The target is a Gnat family acetyltransferase from Stappiaceae.

Target sequence: MPFTVNRANSIDCYEIAALLRRSIIELCTADHDGDPEKYEPWIANKTPDWVEKWIEGQGRVVAARDMQKVIGVAMASPDGEVLLNYVLPEARFTGVSKAMMRALEDYVRDNGRSEIRLKSTVTAARFYRSLGYVESDDKLTGMDVDGLWLKKALN

Starting minibinder sequence: MEEEELEKEKKELRELLEKLIKISKNPSMREAFEEILEELDDGGPSEPALEKVYFRLMAVIDNSPFKEK

The two are predicted to dock like this:
Amino acid sequence: MPFTVNRANSIDCYEIAALLRRSIIELCTADHDGDPEKYEPWIANKTPDWVEKWIEGQGRVVAARDMQKVIGVAMASPDGEVLLNYVLPEARFTGVSKAMMRALEDYVRDNGRSEIRLKSTVTAARFYRSLGYVESDDKLTGMDVDGLWLKKALN
Amino acid sequence: MEEEELEKEKKELRELLEKLIKISKNPSMREAFEEILEELDDGGPSEPALEKVYFRLMAVIDNSPFKEK
Repeated sequence: MPFTVNRANSIDCYEIAALLRRSIIELCTADHDGDPEKYEPWIANKTPDWVEKWIEGQGRVVAARDMQKVIGVAMASPDGEVLLNYVLPEARFTGVSKAMMRALEDYVRDNGRSEIRLKSTVTAARFYRSLGYVESDDKLTGMDVDGLWLKKALN
Repeated sequence: MEEEELEKEKKELRELLEKLIKISKNPSMREAFEEILEELDDGGPSEPALEKVYFRLMAVIDNSPFKEK
């Protein structure tokens, strides 16, 4: 499937918010069982207004597109933490997430950081290890929440 | 950015955090949201301070949640 990855544009904030909400509800059913009480906290900040703030803010939001359609969205903070990595259900296993991660790595390196970091579930760790991520004992946020912290050195 | 605009953004973050605390059933996440809310209330309304808060909030809400099951 041909696609491009570029910086997100705030004009796309409605399409991006819809992608995030749909991906969470449809792809992450193992986490929330389709139960609104479980997924509503997850989608609470996935609104066009918050997406617009993220795009216009200090971090980097990238979008993957098949033609004009947004099929993936990813984000990193200026401190080098990956905060989002979501694709549409139909864009899974197409190389979209990998391409978005490469774009974020380029951004973080160009922003003067020597590392990129993320919090992963155990299940997703295999994907990130295939991209060269390794376990880390440091956390960018300092929060004591569940997850496996991974990092990658950037050249 | 005007102080008024920063106070509006701070209020929007507070409302989001209060909603998350109210609707979240996971005790560890509620505790993290409460800690972030305290940081928001203790800080002044500046662009760097507010950005730090919403980045921390996103990090609590979002993992790389690829589940195969």

All structures and binding outcomes described here are computed predictions, and none has been measured in an assay.

Round 1 tests F66K in the binder's C-terminal loop, where Phe66 rests against the target's Ala124. The variant is predicted to bind about as avidly as the starting design, which is retained. Lys66 lies along the target's Leu118, Lys119 and Tyr128, while the binder's Ala59 and Asn63 lose their hydrogen bonds to Lys119. The loop appears to trade one set of contacts for a comparable one.

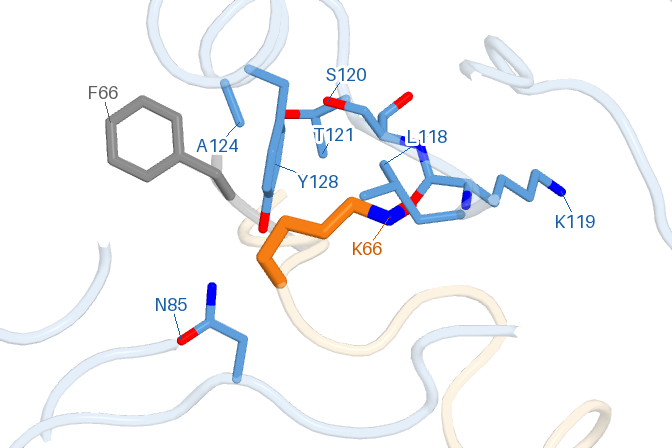
F66K near the target's Leu118, Lys119, Ala124 and Tyr128, with the old binder overlaid on the new pose (old side chain gray, new side chain orange, target residues blue). In every panel, a dashed line is a polar contact in that particular model; the description keeps to bonds found in a majority of the models.

Round 2 makes the replacement E9L in helix 1, where Glu9 has no consistent contact with the target. The model indicates a stronger interface, and the variant becomes the best design so far. Leu9 meets the target's Trp50 and Lys53. The binder's Glu12 also reaches Trp50, and its Tyr54 gains hydrogen bonds to the backbone of the target's Lys53 and Trp54, although some contacts elsewhere lapse. A nonpolar side chain probably covers the tryptophan ring better than a carboxylate can.

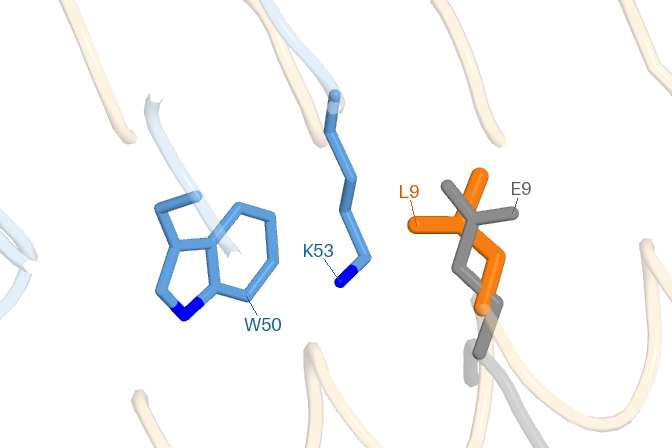
E9L beside the target's Trp50 and Lys53.

Round 3 introduces L13F one helical turn along, where Leu13 also touches the target's Trp50. Predicted affinity falls sharply, and Leu13 is kept. Phe13 still contacts Trp50, but the binder's Leu9, Glu12 and Tyr54 all lose hold of it. The larger, rigid ring probably crowds out the neighbors that share this tryptophan.

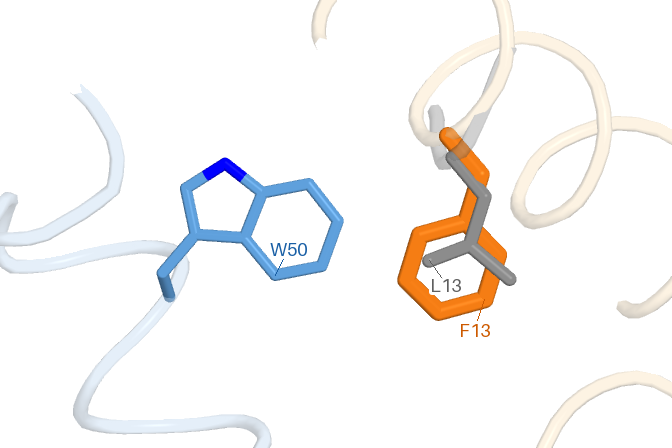
L13F beside the target's Trp50.

Round 4 combines L9M and F55T. Leu9 contacts the target's Trp50 and Lys53, while Phe55, in helix 3, sits against the target's Gln58, Ser77, Pro78 and Leu83. On this prediction, the pair would make binding much weaker, so neither is adopted. The model cannot place the variant reliably, leaving no new contacts to interpret. A small, polar threonine is unlikely to fill the space of a phenyl ring, but its effect cannot be separated from that of Met9.

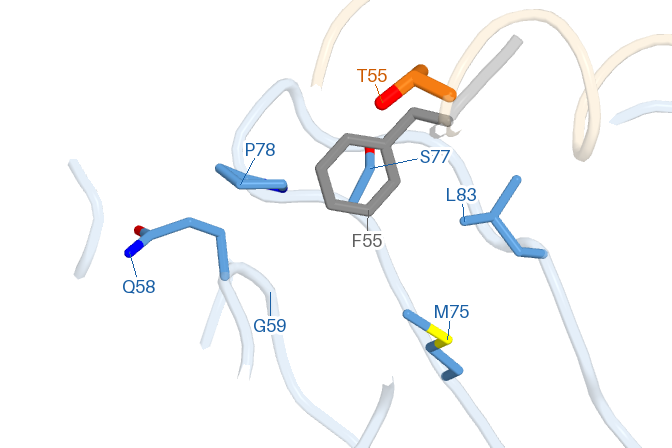
F55T near the target's Gln58, Ser77, Pro78 and Leu83, with the variant overlaid on the earlier design's pose.

Round 5 tests A59G in helix 3, where Ala59 only grazes the target's Glu81 and Leu83. The variant is modelled as a worse binder than the best design so far and is set aside. Gly59 has the same marginal contacts, and the binder's Tyr54 loses its hydrogen bond to the target's Trp54. Glycine's poor helix propensity may loosen this part of the binder.

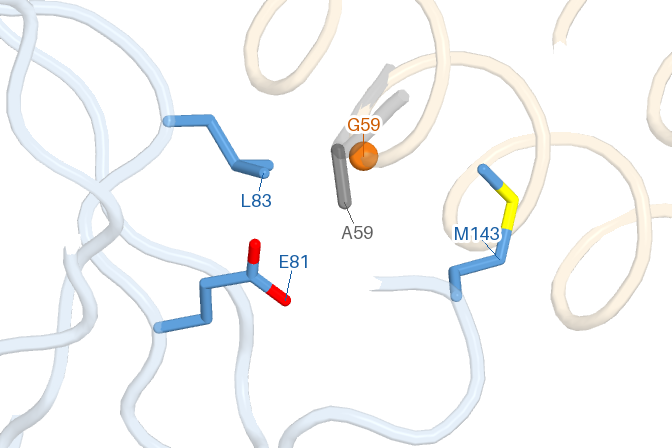
A59G near the target's Glu81, Leu83 and Met143.

Round 6 places N63H at the end of helix 3, where Asn63 lies against the target's Lys119. The computed interaction roughly matches that of the best design so far, so Asn63 stays. His63 keeps Lys119, reaches the target's Glu81 and Trp149, and hydrogen bonds to the backbone of Val82. The binder's Asp62, however, loses its hydrogen bond to the target's Trp42, which may offset these gains.

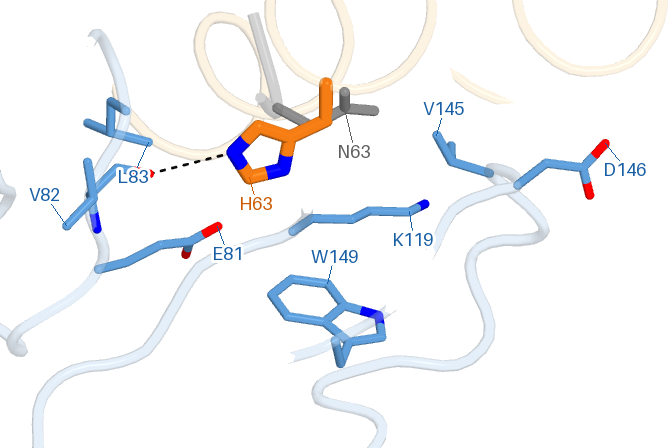
N63H among the target's Glu81, Val82, Lys119 and Trp149.

Round 7 changes the binder's C-terminal residue with K69I. Lys69 makes only glancing contact with the target's Ala30. The variant should bind about as avidly as the best design so far and is not carried forward. Ile69 settles against the target's Phe93, but a hydrophobic contact at a probably mobile chain end seems to add little.

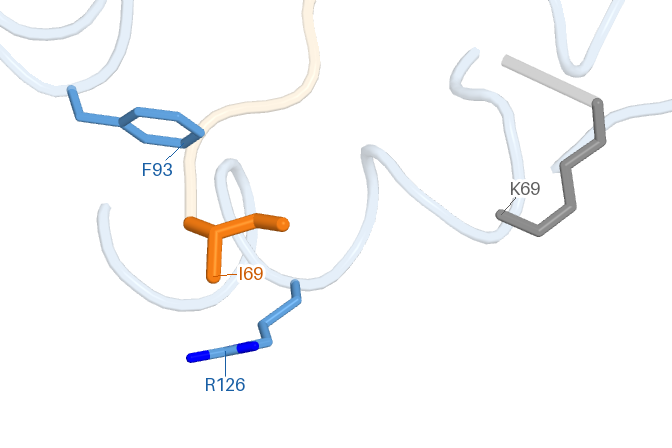
K69I near the target's Phe93 and Arg126, with the old binder overlaid on the new pose.

Round 8 tests N63D, putting a negative charge where Asn63 touches the target's Lys119. The model indicates a weaker interface, and the replacement is dropped. Asp63 does form a salt bridge with Lys119, but the binder's Asp62 loses its hydrogen bond to the target's Tyr86, and the binder's Tyr54 loses both of its bonds to the target backbone. The new ion pair apparently does not repay these losses, perhaps because adjacent carboxylates strain the local arrangement.

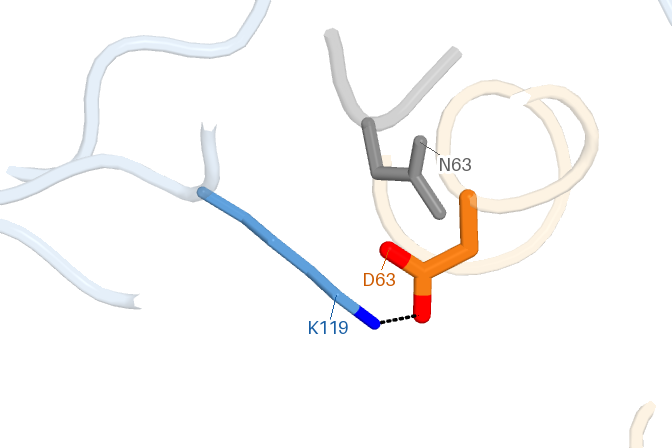
N63D beside the target's Lys119, with the old binder overlaid on the new pose.

Round 9 pairs E47D with F55I in helix 3. Glu47 brushes the target's Gln58, and Phe55 contacts Gln58, Ser77, Pro78 and Leu83. Computed affinity drops steeply, and both replacements are discarded. The binder adopts a different pose, with Asp47 forming a salt bridge to the target's Lys46 and a hydrogen bond to Trp50, and Ile55 touching Trp54, Met75 and Leu83. Losing the flat ring at position 55 may unseat the helix, although either replacement could be responsible.

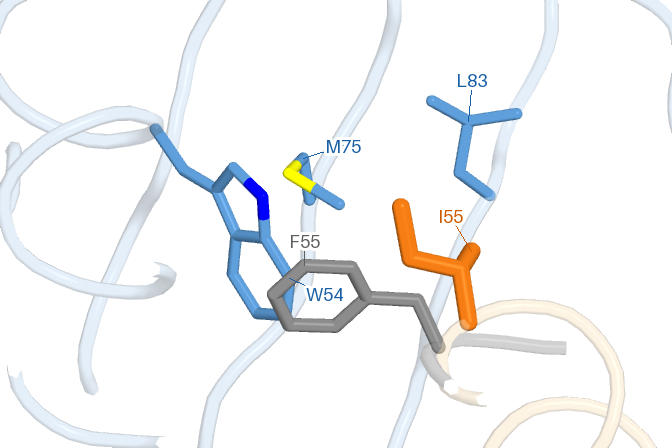
F55I near the target's Trp54, Met75 and Leu83, with the old binder overlaid on the new pose.

Round 10 tests E47M alone, removing the glutamate that skims the target's Gln58. On this prediction, binding would be little different, so Glu47 remains. Met47 finds no lasting partner, and the binder's Phe55 regains the target's Met75 while its Tyr54 loses two hydrogen bonds. Position 47 seems to contribute little in this pose, and those Tyr54 bonds evidently do not decide an outcome by themselves.

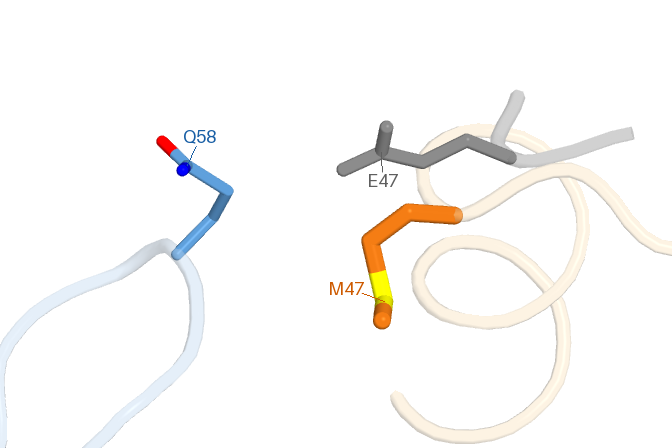
E47M near the target's Gln58.

Round 11 combines I61T and E68L. Ile61, in helix 3, rests on the target's Trp42 and Asn45, whereas Glu68 in the tail has no regular partner. The variant is predicted to be a far worse binder than the best design so far and is not kept. The pose shifts, Thr61 only skirts the target's Pro41, Trp42, Asn45 and Lys46, and Leu68 stays unengaged. Lost nonpolar cover over Trp42 is a plausible cause, though I61T is not tested alone.

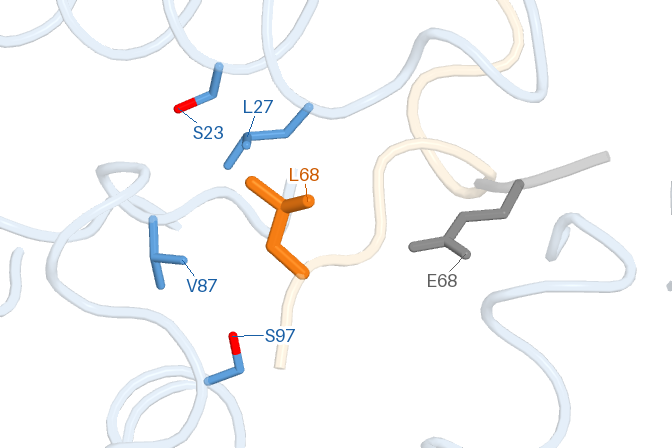
E68L with the target's Ser23, Leu27, Val87 and Ser97, the old binder overlaid on the new pose.

Round 12 introduces L16D in helix 1, where Leu16 nestles against the target's Ala44, Asn45 and Trp50. The modelled interaction is far weaker than that of the best design so far, and Leu16 is retained. No dependable pose emerges. Aspartate probably both removes hydrophobic contact and puts a charge where shedding water is costly.

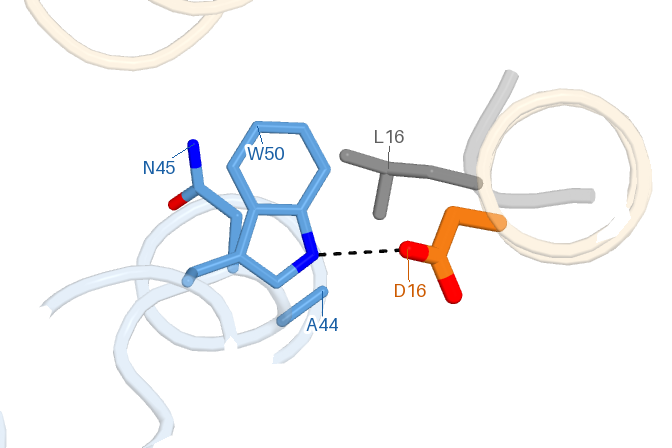
L16D near the target's Ala44, Asn45 and Trp50.

Round 13 shortens an acidic side chain in helix 1 with E12D. Glu12 touches the target's Trp50 and forms a salt bridge with Lys53. The variant should bind more avidly and becomes the best design so far, now carrying E9L and E12D. Asp12 preserves both interactions and also lies snugly against Lys53, while the binder's distant Pro65 picks up the target's Asp31 and Trp42. The shorter side chain may hold the ion pair with less loss of flexibility.

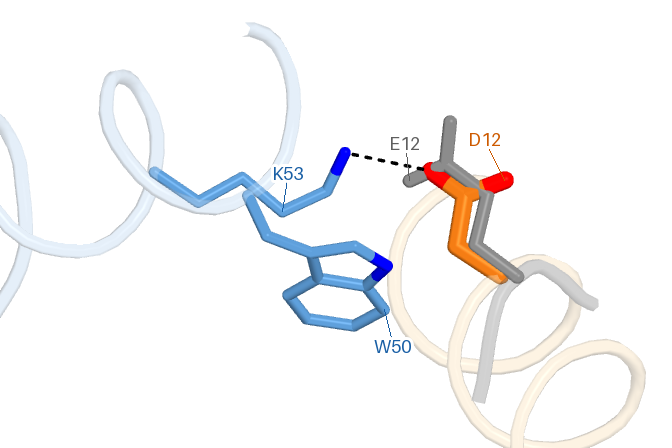
E12D beside the target's Trp50 and Lys53.

Round 14 joins I23V and N63L. Ile23, in helix 1, contacts the target's Glu40 and Pro41, and Asn63 contacts its Lys119. The model indicates a much weaker interface, so neither replacement is taken up. Val23 keeps only Pro41. Leu63 touches the target's Lys119, Val145 and Trp149, and the binder gains contacts with the target's Thr141 and Met143 while losing the hydrogen bond from its Tyr54 to the target's Lys53. These mixed changes do not explain so large a drop or show which replacement causes it.

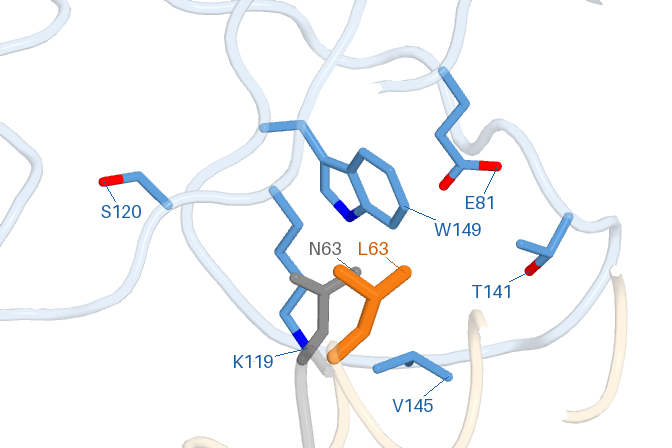
N63L among the target's Glu81, Lys119, Val145 and Trp149.

Round 15 alters neighbors in helix 3 with M58I and A59L. Met58 lies against the target's Trp54, Met75 and Leu83, while Ala59 hardly reaches Glu81 and Leu83. Predicted affinity rises, and both replacements join the best design so far. Ile58 keeps the partners of the methionine, and Leu59 extends to the target's Leu83, Leu140 and Met143. The binder's Arg56 also meets the target's Gly142, and its Asn63 hydrogen bonds to the backbone of Leu83. Fuller coverage of this hydrophobic patch is a likely explanation, but the gain belongs to the pair.

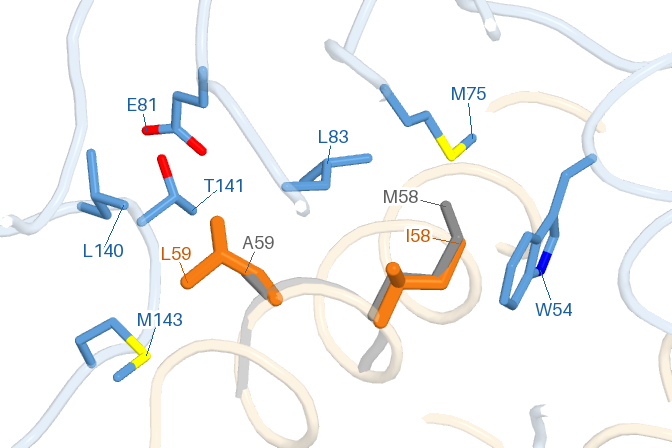
M58I and A59L among the target's Trp54, Met75, Leu83, Leu140 and Met143.

Round 16 tests L59E, at the leucine that now contacts the target's Leu83, Leu140 and Met143. On this prediction, binding would be far weaker, and Leu59 stays. The binder takes another pose, in which Glu59 forms a salt bridge with the target's Lys119 but comes close to its Glu81. Lost hydrophobic contact and repulsion between the carboxylates probably outweigh the ion pair.

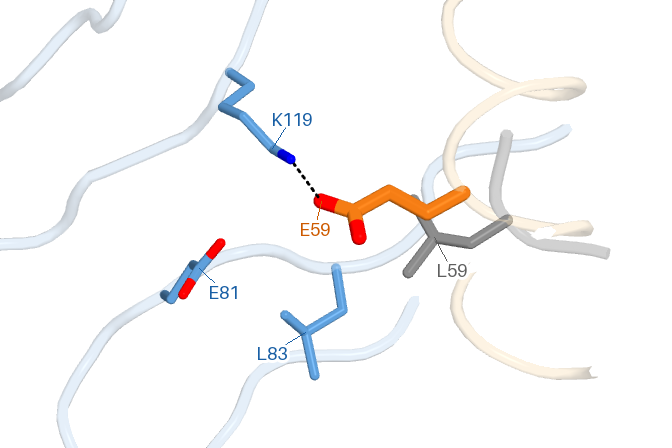
L59E near the target's Glu81, Leu83 and Lys119, with the old binder overlaid on the new pose.

Round 17 makes the replacement D12N, where Asp12 touches the target's Trp50 and pairs with Lys53. The variant is computed to be a worse binder than the best design so far and is rejected. Asn12 keeps Trp50 but loses Lys53, even though an unfavorable approach of the binder's Lys8 to that lysine also disappears. Since asparagine and aspartate are nearly the same size, the comparison points to the value of the negative charge.

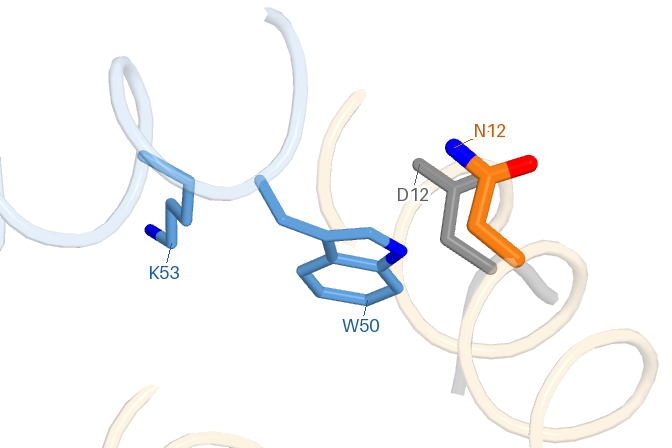
D12N beside the target's Trp50 and Lys53.

Round 18 tests E68S in the tail, where the backbone of Glu68 now hydrogen bonds to the target's Asp31. The predicted interaction is about as strong as that of the best design so far, which stands unchanged. Ser68 has no persistent contact, and the binder's Arg56 leaves the target's Gly142. Neither lost interaction appears to carry much weight.

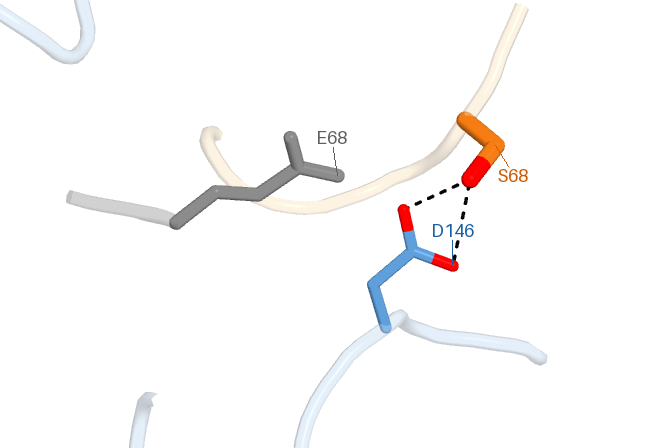
E68S with the target's Asp146, the old binder overlaid on the new pose.

Round 19 introduces I58T, at the isoleucine set against the target's Trp54, Met75 and Leu83. The variant should bind much less avidly than the best design so far, so Ile58 is kept. Thr58 gives up all three partners and touches the target's Leu84 instead, while the binder's Leu59 slips from the target's Leu140 to Trp149. Threonine is branched like isoleucine but is probably too small and polar for a site that accommodates both methionine and isoleucine.

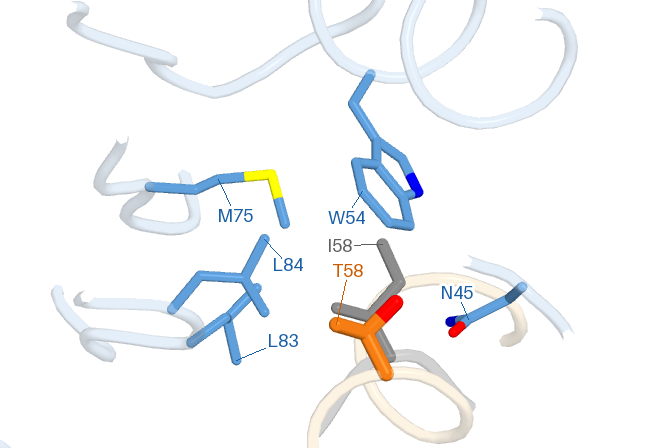
I58T among the target's Trp54, Met75, Leu83 and Leu84.

The best design overall comes from round 15 and carries E9L, E12D, M58I and A59L. It is predicted to bind far better than the starting design, with a confidently modelled interface.

Final sequence: MEEEELEKLKKDLRELLEKLIKISKNPSMREAFEEILEELDDGGPSEPALEKVYFRLILVIDNSPFKEK

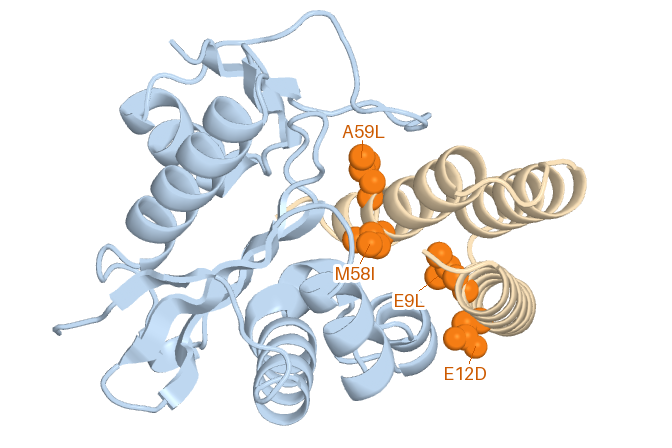
The whole final complex, with the target pale blue, the binder pale orange and the side chains that differ from the start shown as orange spheres.

The predictions favor a binder that covers two largely hydrophobic areas of this target. Around the target's Trp50, helix 1 does best with leucines at positions 9, 13 and 16 and an acidic residue at position 12 to pair with the target's Lys53, aspartate being preferred to glutamate. The binder's Leu20 and Ile23 continue this face toward the target's Pro41.

Around the target's Trp54, Met75, Leu83, Leu140 and Met143, the predictions favor substantial nonpolar side chains on helix 3, with isoleucine at 58 and leucine at 59 as the best combination tried. Phe55 and Ile61 also appear worth preserving, although each is replaced only alongside another residue. The binder's Tyr54 spans the target's two tryptophans, Trp50 and Trp54, and its Asp62 adds polar links to the target's Lys46 and Tyr86. Position 63 accepts a neutral polar residue, either asparagine or histidine, while single replacements at 47, 66, 68 and 69 make little predicted difference.

The predictions disfavor extra bulk at position 13, glycine at 59, loss of the charge at 12, and the polar or acidic residues tried at 16, 58 and 59. They also argue against pursuing a salt bridge to the target's Lys119 from position 59 or 63, since both variants that form one are predicted to bind more weakly.